Mutations in a nanobody against a bacterial cAMP-binding domain

The target is the cAMP-binding domain of a bacterial CRP or regulatory subunit of cAMP-dependent protein kinases.

Target sequence: MNTFFLANTQLFRGIREDEIAELLLCLGAYERKFQKGDVVFRAGSPVDEFGLVASGSVNIVVNLYWGNSIIFGHVGKGEVFAENYAVIPGKELLCDVIACEDTHIIFLNVKHVLTTCRKGCTYHNRILQNMLRISAQKNLNMSSRMIHTASKSLRERLLSYFSEQALEHGSAHFTIPFNRQQLADYLAVNRSAMSKELSKMQAEGLITYRKNEFILKEVVHDE

Starting nanobody, numbered sequentially along the chain: EVQLVESGGGLVQAGDSLRLSCTASGRTSGVNIFAWFRQAPGKEREFVSVISRRSGITDYADSVRGRFSISADSAKNTVYLQMNSLKPEDTAVYYCAVLDPRRLVDFRREESYAHWGQGTQVTVSS

In silico complex, binder last:
């Protein structure tokens, strides 16, 4: 981990590298390592710290009583998680946070974020502004997921999701952060039915795919 | 180049107090975050305390919290470690170090610090 990497994250946007070291001390920052499958935060627990992924990734997961799971989100390098729970005193996590791979996480103390440093440093205000923007973007992304799943057939959910991925990547060729079970959980569909639909879409010439890599075939304007 | 000189070590009895000083000289522009580490005989160097001179924010190892107090003189390039209620377990060579923001890993880890003093011995007899 170094200040150049941090300066390019949304959390530290607009803060000079020499200021980041002091700010990390102000925020009570420390790093921990996790292996694939490790639980970073467990559902039902309140937290007073939030995480920034320095390397690797985590999933936000609900495990249902009968053993099924739903993935509400995926958090990659440079992104934060659990910040919304940490800022609300006593709020219990609704989901587990689970490492998807070998992962390094920087933890930040919310009390130190919400209180002004002893001398009232200006970059403390920048962190707060950045957190507000992060929270707003996450709200918009959640709205997007609701659009993908609300009152739509399985094919419509897939088309909606793939359309968004192509726009975000700026390319009809992209890799998604989910395996088949994870994608089915994300779209709230049956995995077997989804696999059959993907095969149909490929046979119809709409897509080609291999594992988590997808290519959308030439888009026909239907305006 | 920054140069760090520790002073104020010595032999004291359990329960006594001692104040260490660390003075920075040379290229001190941008020098802001100071830490104290200590190394007991046969052990690895361990974190004691850290301070930002600019903001006054501090942190402490659990083993010294409430007994040790770190401070800085804003007019001087000097950081102090006030050690109260000393125990034989506090016997060690105490090192002053300055953070290198380009090597930042964790404030409690020695790898984050680029410049070190030669150390000052503190011995606490029972």
């Amino acid at each position: 981990m170094n200040t150049f990497f941090l300066a390019n994250t949304q959390l530290f946007r607009g803060i000079r590298e020499d200021e980041i070291a002091e700010l990390l001390l102000c925020l009570g920052a420390y790093e921990r390592k996790f292996q694939k499958g490790d639980v970073v935060f467990r559902a039902g627990s309140p937290v007073d710290e939030f995480g920034l992924v320095a390397s690797g990734s985590v999933n936000i997961v609900v495990n249902l009583y009968w053993g099924n799971s739903i993935i509400f989100g995926h958090v990659g390098k440079g992104e934060v998680f659990a910040e919304n729970y940490a800022v609300i005193p006593g709020k219990e996590l609704l989901c587990d946070v689970i490492a998807c791979e070998d992962t390094h996480i920087i933890f930040l103390n919310v009390k130190h974020v919400l209180t002004t440093c002893r001398k009232g440093c200006t970059y403390h205000n920048r962190i707060l502004q950045n957190m507000l923007r992060i929270s707003a973007q996450k709200n918009l992304n959640m709205s997007s997921r609701m659009i993908h799943t609300a009152s739509k057939s399985l094919r419509e959910r897939l088309l909606s999701y793939f359309s968004e991925q192509a726009l975000e990547h700026g390319s009809a060729h992209f890799t998604i952060p989910f395996n088949r079970q994870q994608l089915a959980d994300y779209l709230a569909v049956n995995r077997s039915a989804m696999s059959k639909e993907l095969s149909k879409m490929q046979a119809e010439g709409l897509i080609t795919y291999r594992k988590n890599e997808f290519i959308l075939k030439e888009v026909v304007h239907d305006e | 180049e920054v140069q760090l000189v520790e002073s104020g070590g010595g032999l004291v009895q359990a329960g006594d107090s001692l104040r260490l000083s660390c003075t920075a000289s040379g290229r001190t522009s941008g020098v802001n975050i100071f830490a104290w580490f200590r190394q007991a005989p046969g052990k690895e160097r361990e974190f004691v305390s850290v301070i930002s001179r600019r903001s006054g924010i501090t942190d402490y190892a659990d083993s010294v919290r409430g007994r040790f107090s770190i401070s800085a003189d804003s007019a001087k390039n000097t950081v102090y470690l006030q050690m109260n209620s000393l125990k034989p377990e506090d016997t060690a060579v105490y090192y002053c170090a300055v953070l290198d923001p380009r090597r930042l890993v964790d404030f409690r880890r020695e790898e984050s610090y680029a410049h070190w003093g030669q150390g000052t011995q503190v011995t606490v007899s029972s």

All structures and outcomes here are computed predictions, and none has been confirmed by experiment.

The first mutant carries V50K in the binder's CDR2, and computed binding goes down sharply. V50 rests against the target's L25, whereas with lysine the nanobody cannot be placed reliably. The likely cost is pressing a long, charged side chain against a leucine that offers the charge no partner.

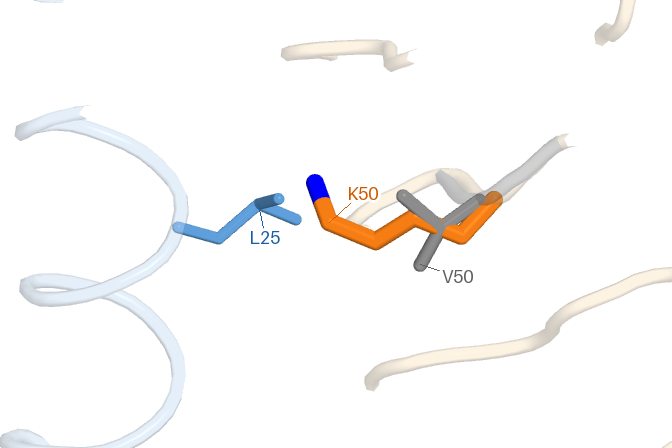
V50K laid onto the earlier design's pose beside target L25, with the old side chain in gray, the new one in orange and the target in blue. Dashes in these pictures mark polar contacts in a single prediction; a bond that most other predictions lack is treated as absent in the text.

With I57F, also in CDR2, computed binding falls a long way. The isoleucine lies against target L25, C26 and C117, and the mutant has no dependable bound structure. Both side chains are hydrophobic, so the trouble is probably the size and shape of the rigid ring.

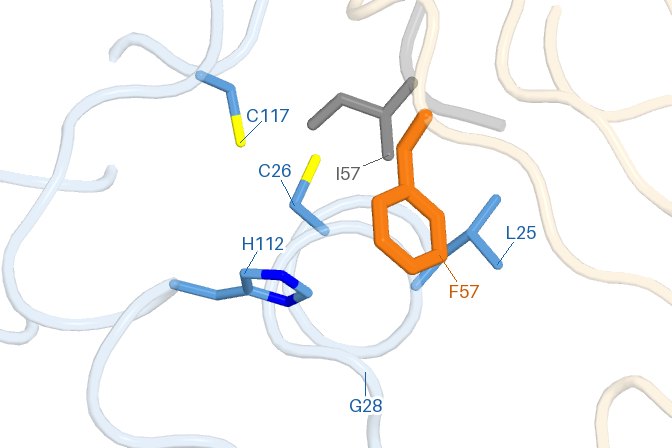
I57F with target L25, C26, G28, H112 and C117.

Pairing R54D with I57L in CDR2 lowers computed binding. Binder R54 leans on target E22 and forms a salt bridge with it, so aspartate could turn attraction into repulsion. Leucine branches differently from isoleucine and may fit less well against target L25, C26 and C117. The new contacts are uncertain, and the two effects cannot be separated.

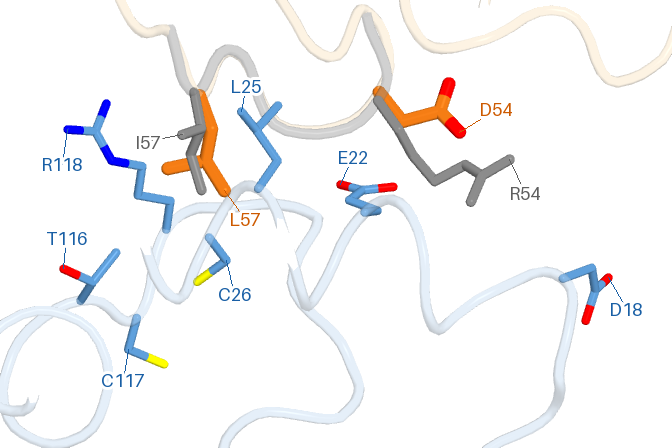
R54D and I57L with target D18, E22, L25, C26, T116, C117 and R118.

R54Y on its own also sends computed binding down. Tyrosine cannot replace the arginine's salt bridge to target E22, and no clear binding mode emerges. A flexible, positive side chain may suit this acidic stretch of helix better than a neutral ring.

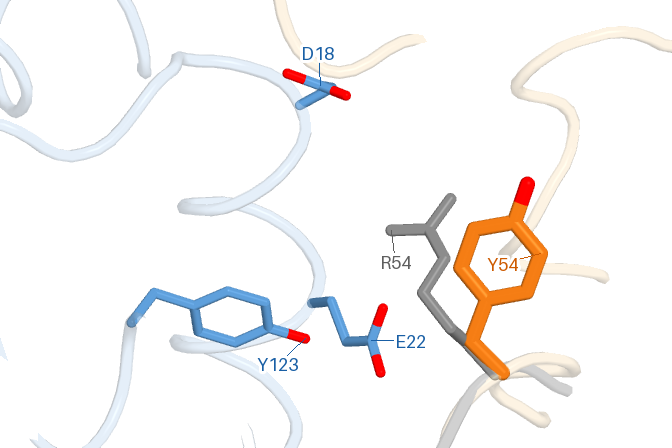
R54Y with target D18, E22 and Y123.

In CDR3, F107K brings a large drop in computed binding. The phenylalanine covers A21, L24 and L25, a hydrophobic face of the same target helix. The mutant's placement is unreliable, but lysine presumably gives up that broad contact while bringing a charge to a nonpolar surface.

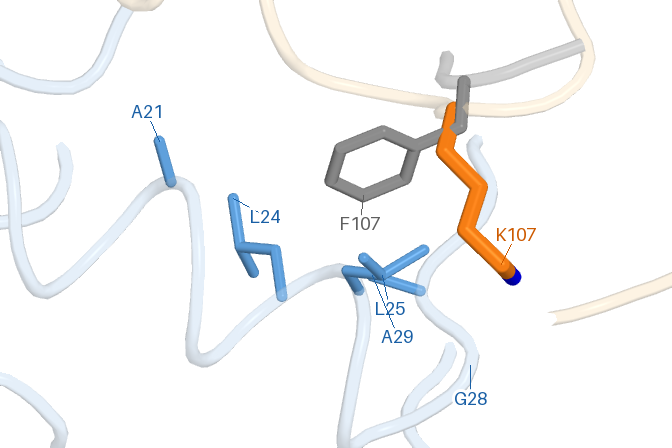
F107K with target A21, L24, L25, G28 and A29.

F107D puts the opposite charge there, and computed binding again goes down steeply. No trustworthy interface replaces the ring's contacts with target A21, L24 and L25. Since both charges fare badly, the loss of hydrophobic surface probably matters more than the sign of the charge.

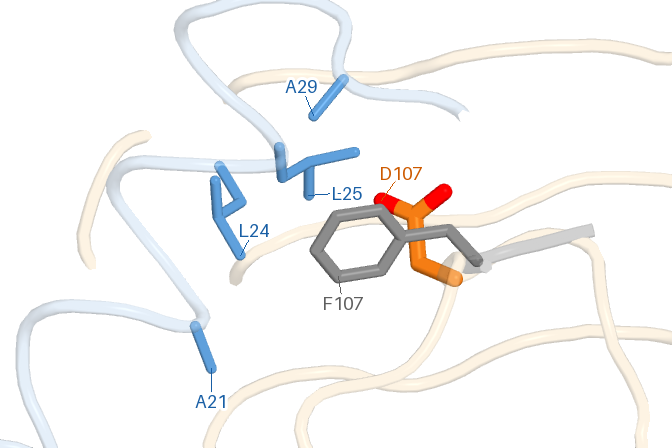
F107D laid onto the earlier design's pose, with target A21, L24, L25 and A29.

The next mutant carries L104W in CDR3, and computed binding goes up. Leucine touches only target L24, while tryptophan keeps that contact and also reaches M1, A29, Y30, E31 and I106. Its broad ring seems to fill the space between the target's helix and the neighbouring strands. That apparently outweighs two losses at target E22, the packing of binder I33 and the hydrogen bond from binder S52. This mutant replaces the starting sequence as the working design.

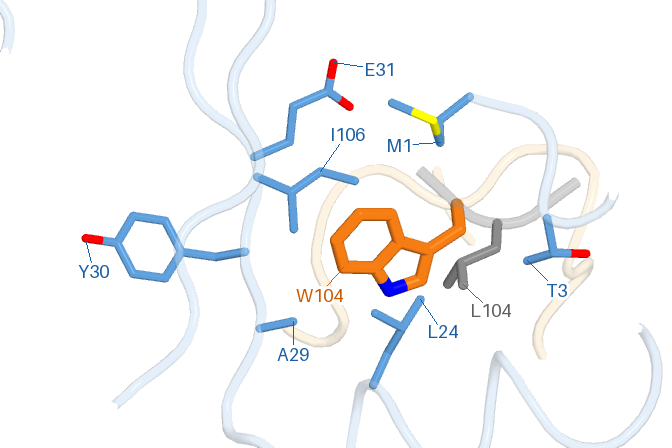
L104W with target M1, T3, L24, A29, Y30, E31 and I106.

Two residues along CDR3, D106G reduces computed binding. Aspartate sits against target Y30, whereas glycine only grazes E31. Removing the side chain gives up a contact with the strand and may also loosen the loop between binder W104 and F107.

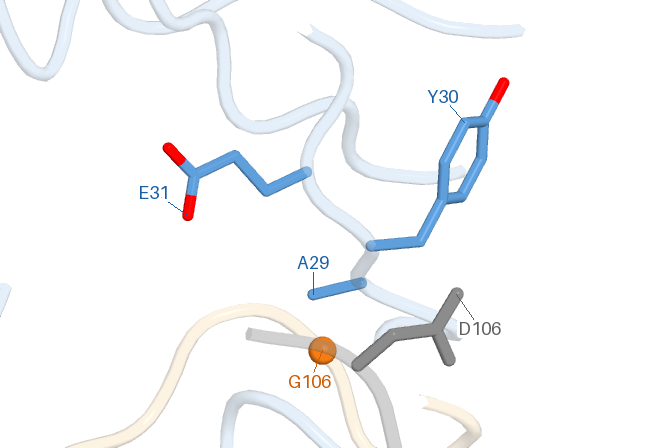
D106G with target A29, Y30 and E31.

When W104L and V105T are made together in CDR3, computed binding falls far below that of the working design. The reversion removes the ring that spans target M1, L24, A29, Y30, E31 and I106. Binder V105 makes a backbone-to-backbone hydrogen bond with target E31, which threonine could keep in principle, though the mutant's structure is too uncertain to tell. Given the effect of L104W alone, losing tryptophan probably contributes, but the part played by V105T is not isolated.

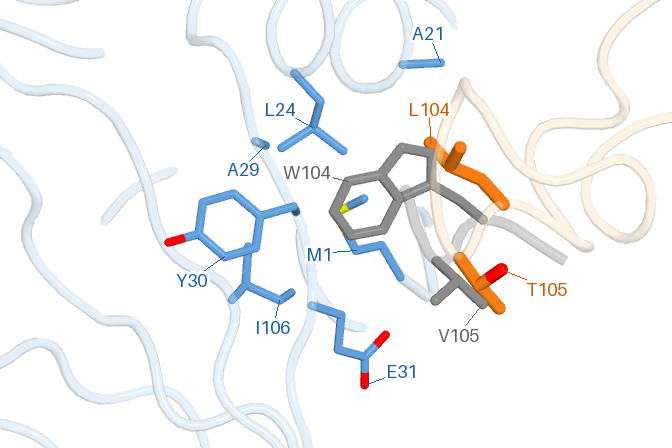
W104L and V105T with target M1, A21, L24, A29, Y30, E31 and I106.

F107L takes computed binding down heavily. In the working design the phenylalanine presses on target L24 and L25, and with leucine no convincing complex is predicted. Leucine is nonpolar, so hydrophobicity alone appears insufficient. Taken with the lysine and aspartate mutants, this suggests that the position needs the size or flat face of the aromatic ring.

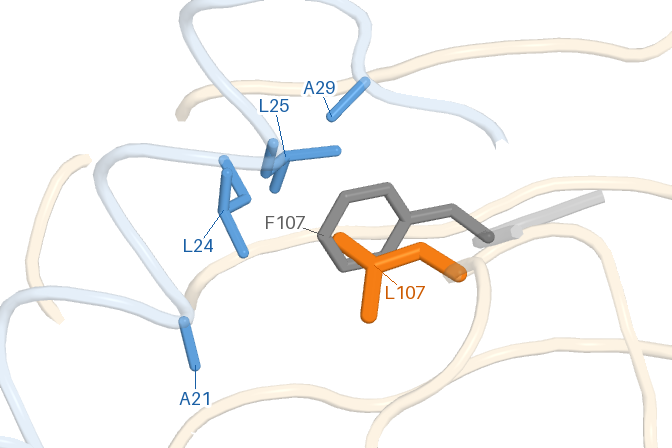
F107L with target A21, L24, L25 and A29.

Back in CDR2, S52G raises computed binding. Serine lies against target E22, while glycine only brushes E22 and L25. The gains appear among its neighbours: binder N32 and I33 now pack against E22, and binder R53 gains a backbone hydrogen bond to it, although R54 loses its salt bridge there. Removing the side chain may let the loops settle more closely around the glutamate, and that particular salt bridge seems dispensable. S52G joins L104W in the working design.

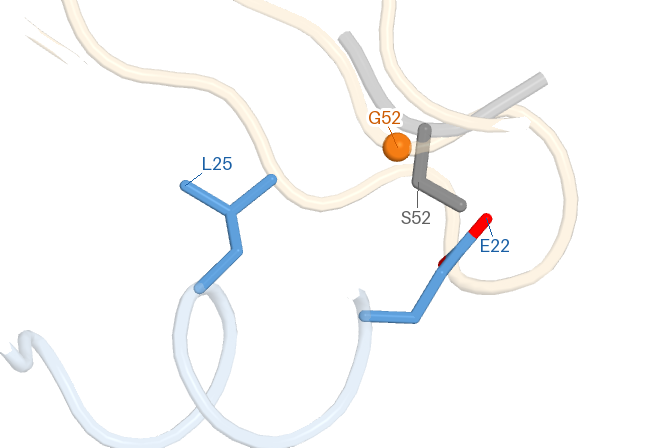
S52G with target E22 and L25.

Computed binding goes down with V50L in CDR2. Valine by now makes only a glancing contact with target L25. Leucine meets it more fully, but binder D106 loses its contact with target Y30. The longer side chain may shift the nanobody, so that closer packing in one place costs a contact in another.

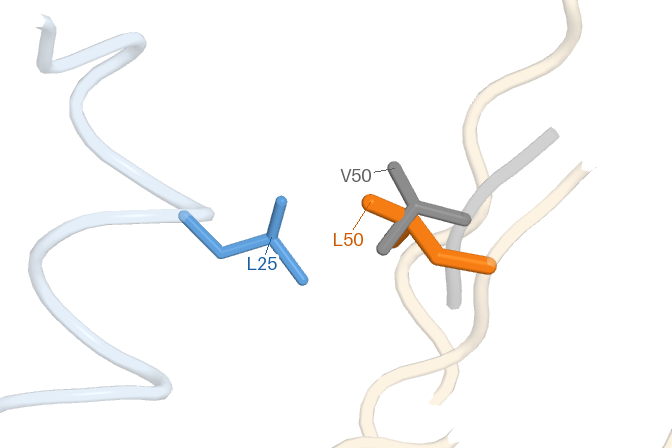
V50L with target L25.

The CDR3 pair V105T and E110P moves computed binding up. Threonine keeps the backbone-to-backbone hydrogen bond that valine makes with target E31, and neither glutamate nor proline at binder position 110 touches the target consistently. The contacts therefore do not explain the gain. Proline might stiffen the loop, but neither mutation can be credited alone. Both enter the working design.

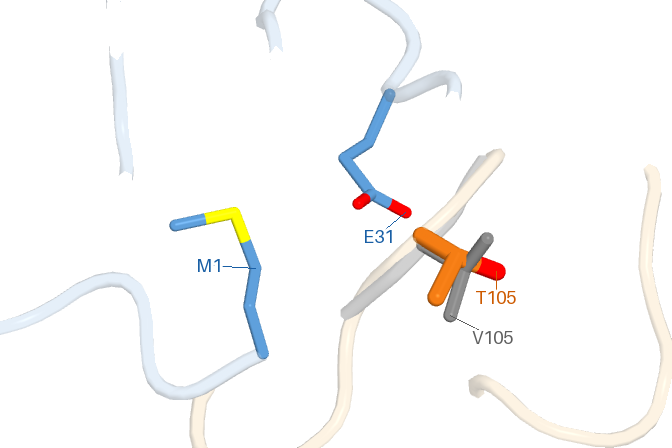
V105T with target M1 and E31.

Combining I51R and G52E in CDR2 drives computed binding down sharply. Binder I51 just skims target L25, and G52 skims E22 and L25, while the mutant cannot be positioned with confidence. Glutamate could crowd the space that glycine leaves and repel target E22, and arginine could disturb the base of the loop. Either or both may be responsible, and neither is kept.

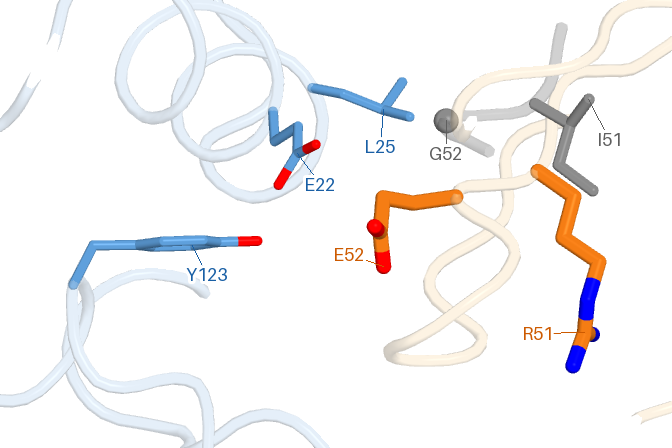
I51R and G52E with target E22, L25 and Y123.

The best design overall carries S52G, L104W, V105T and E110P, and its computed binding is far above that of the starting nanobody.

Final sequence: EVQLVESGGGLVQAGDSLRLSCTASGRTSGVNIFAWFRQAPGKEREFVSVIGRRSGITDYADSVRGRFSISADSAKNTVYLQMNSLKPEDTAVYYCAVLDPRRWTDFRRPESYAHWGQGTQVTVSS

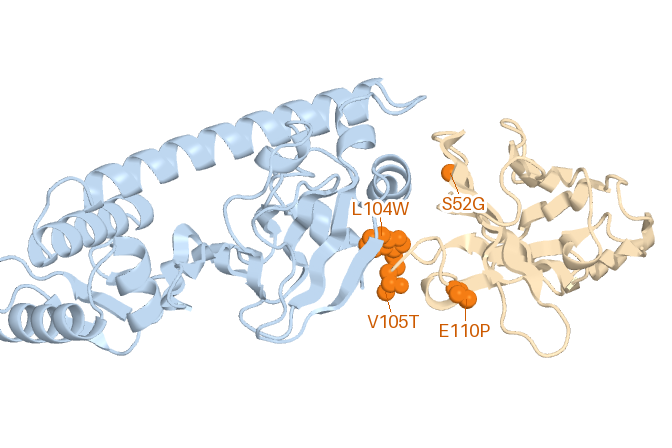
The whole final complex, with the target in pale blue, the binder in pale orange and the side chains that differ from the start as orange spheres.

Against this target, the predictions favor two aromatic anchors in CDR3. Tryptophan at 104 reaches from target L24 to the strands and the N-terminus, and phenylalanine at 107 covers target L24 and L25. In the confidently modelled final complex, the loop also makes backbone hydrogen bonds, from binder residues 101 to 104 to target M1, N2 and T3, and from binder T105 to target E31. Aspartate is favored over glycine at 106, where it lies against target Y30 and forms a salt bridge with R32. Binder T105 and P110 are supported only as a pair.

Along the target helix, the predictions favor modest, branched hydrophobic side chains: binder V50 against L25, and binder I57 against L25 and C26. Glycine is preferred at 52, with binder N32, I33, R54 and S55 gathered around target E22. Arginine fares better than tyrosine at 54, and in the final model its salt bridge is to target E19. The changes to avoid, by these predictions, are charges facing the target's L24 and L25, extra bulk at binder positions 50 and 57, and smaller side chains in place of either aromatic anchor.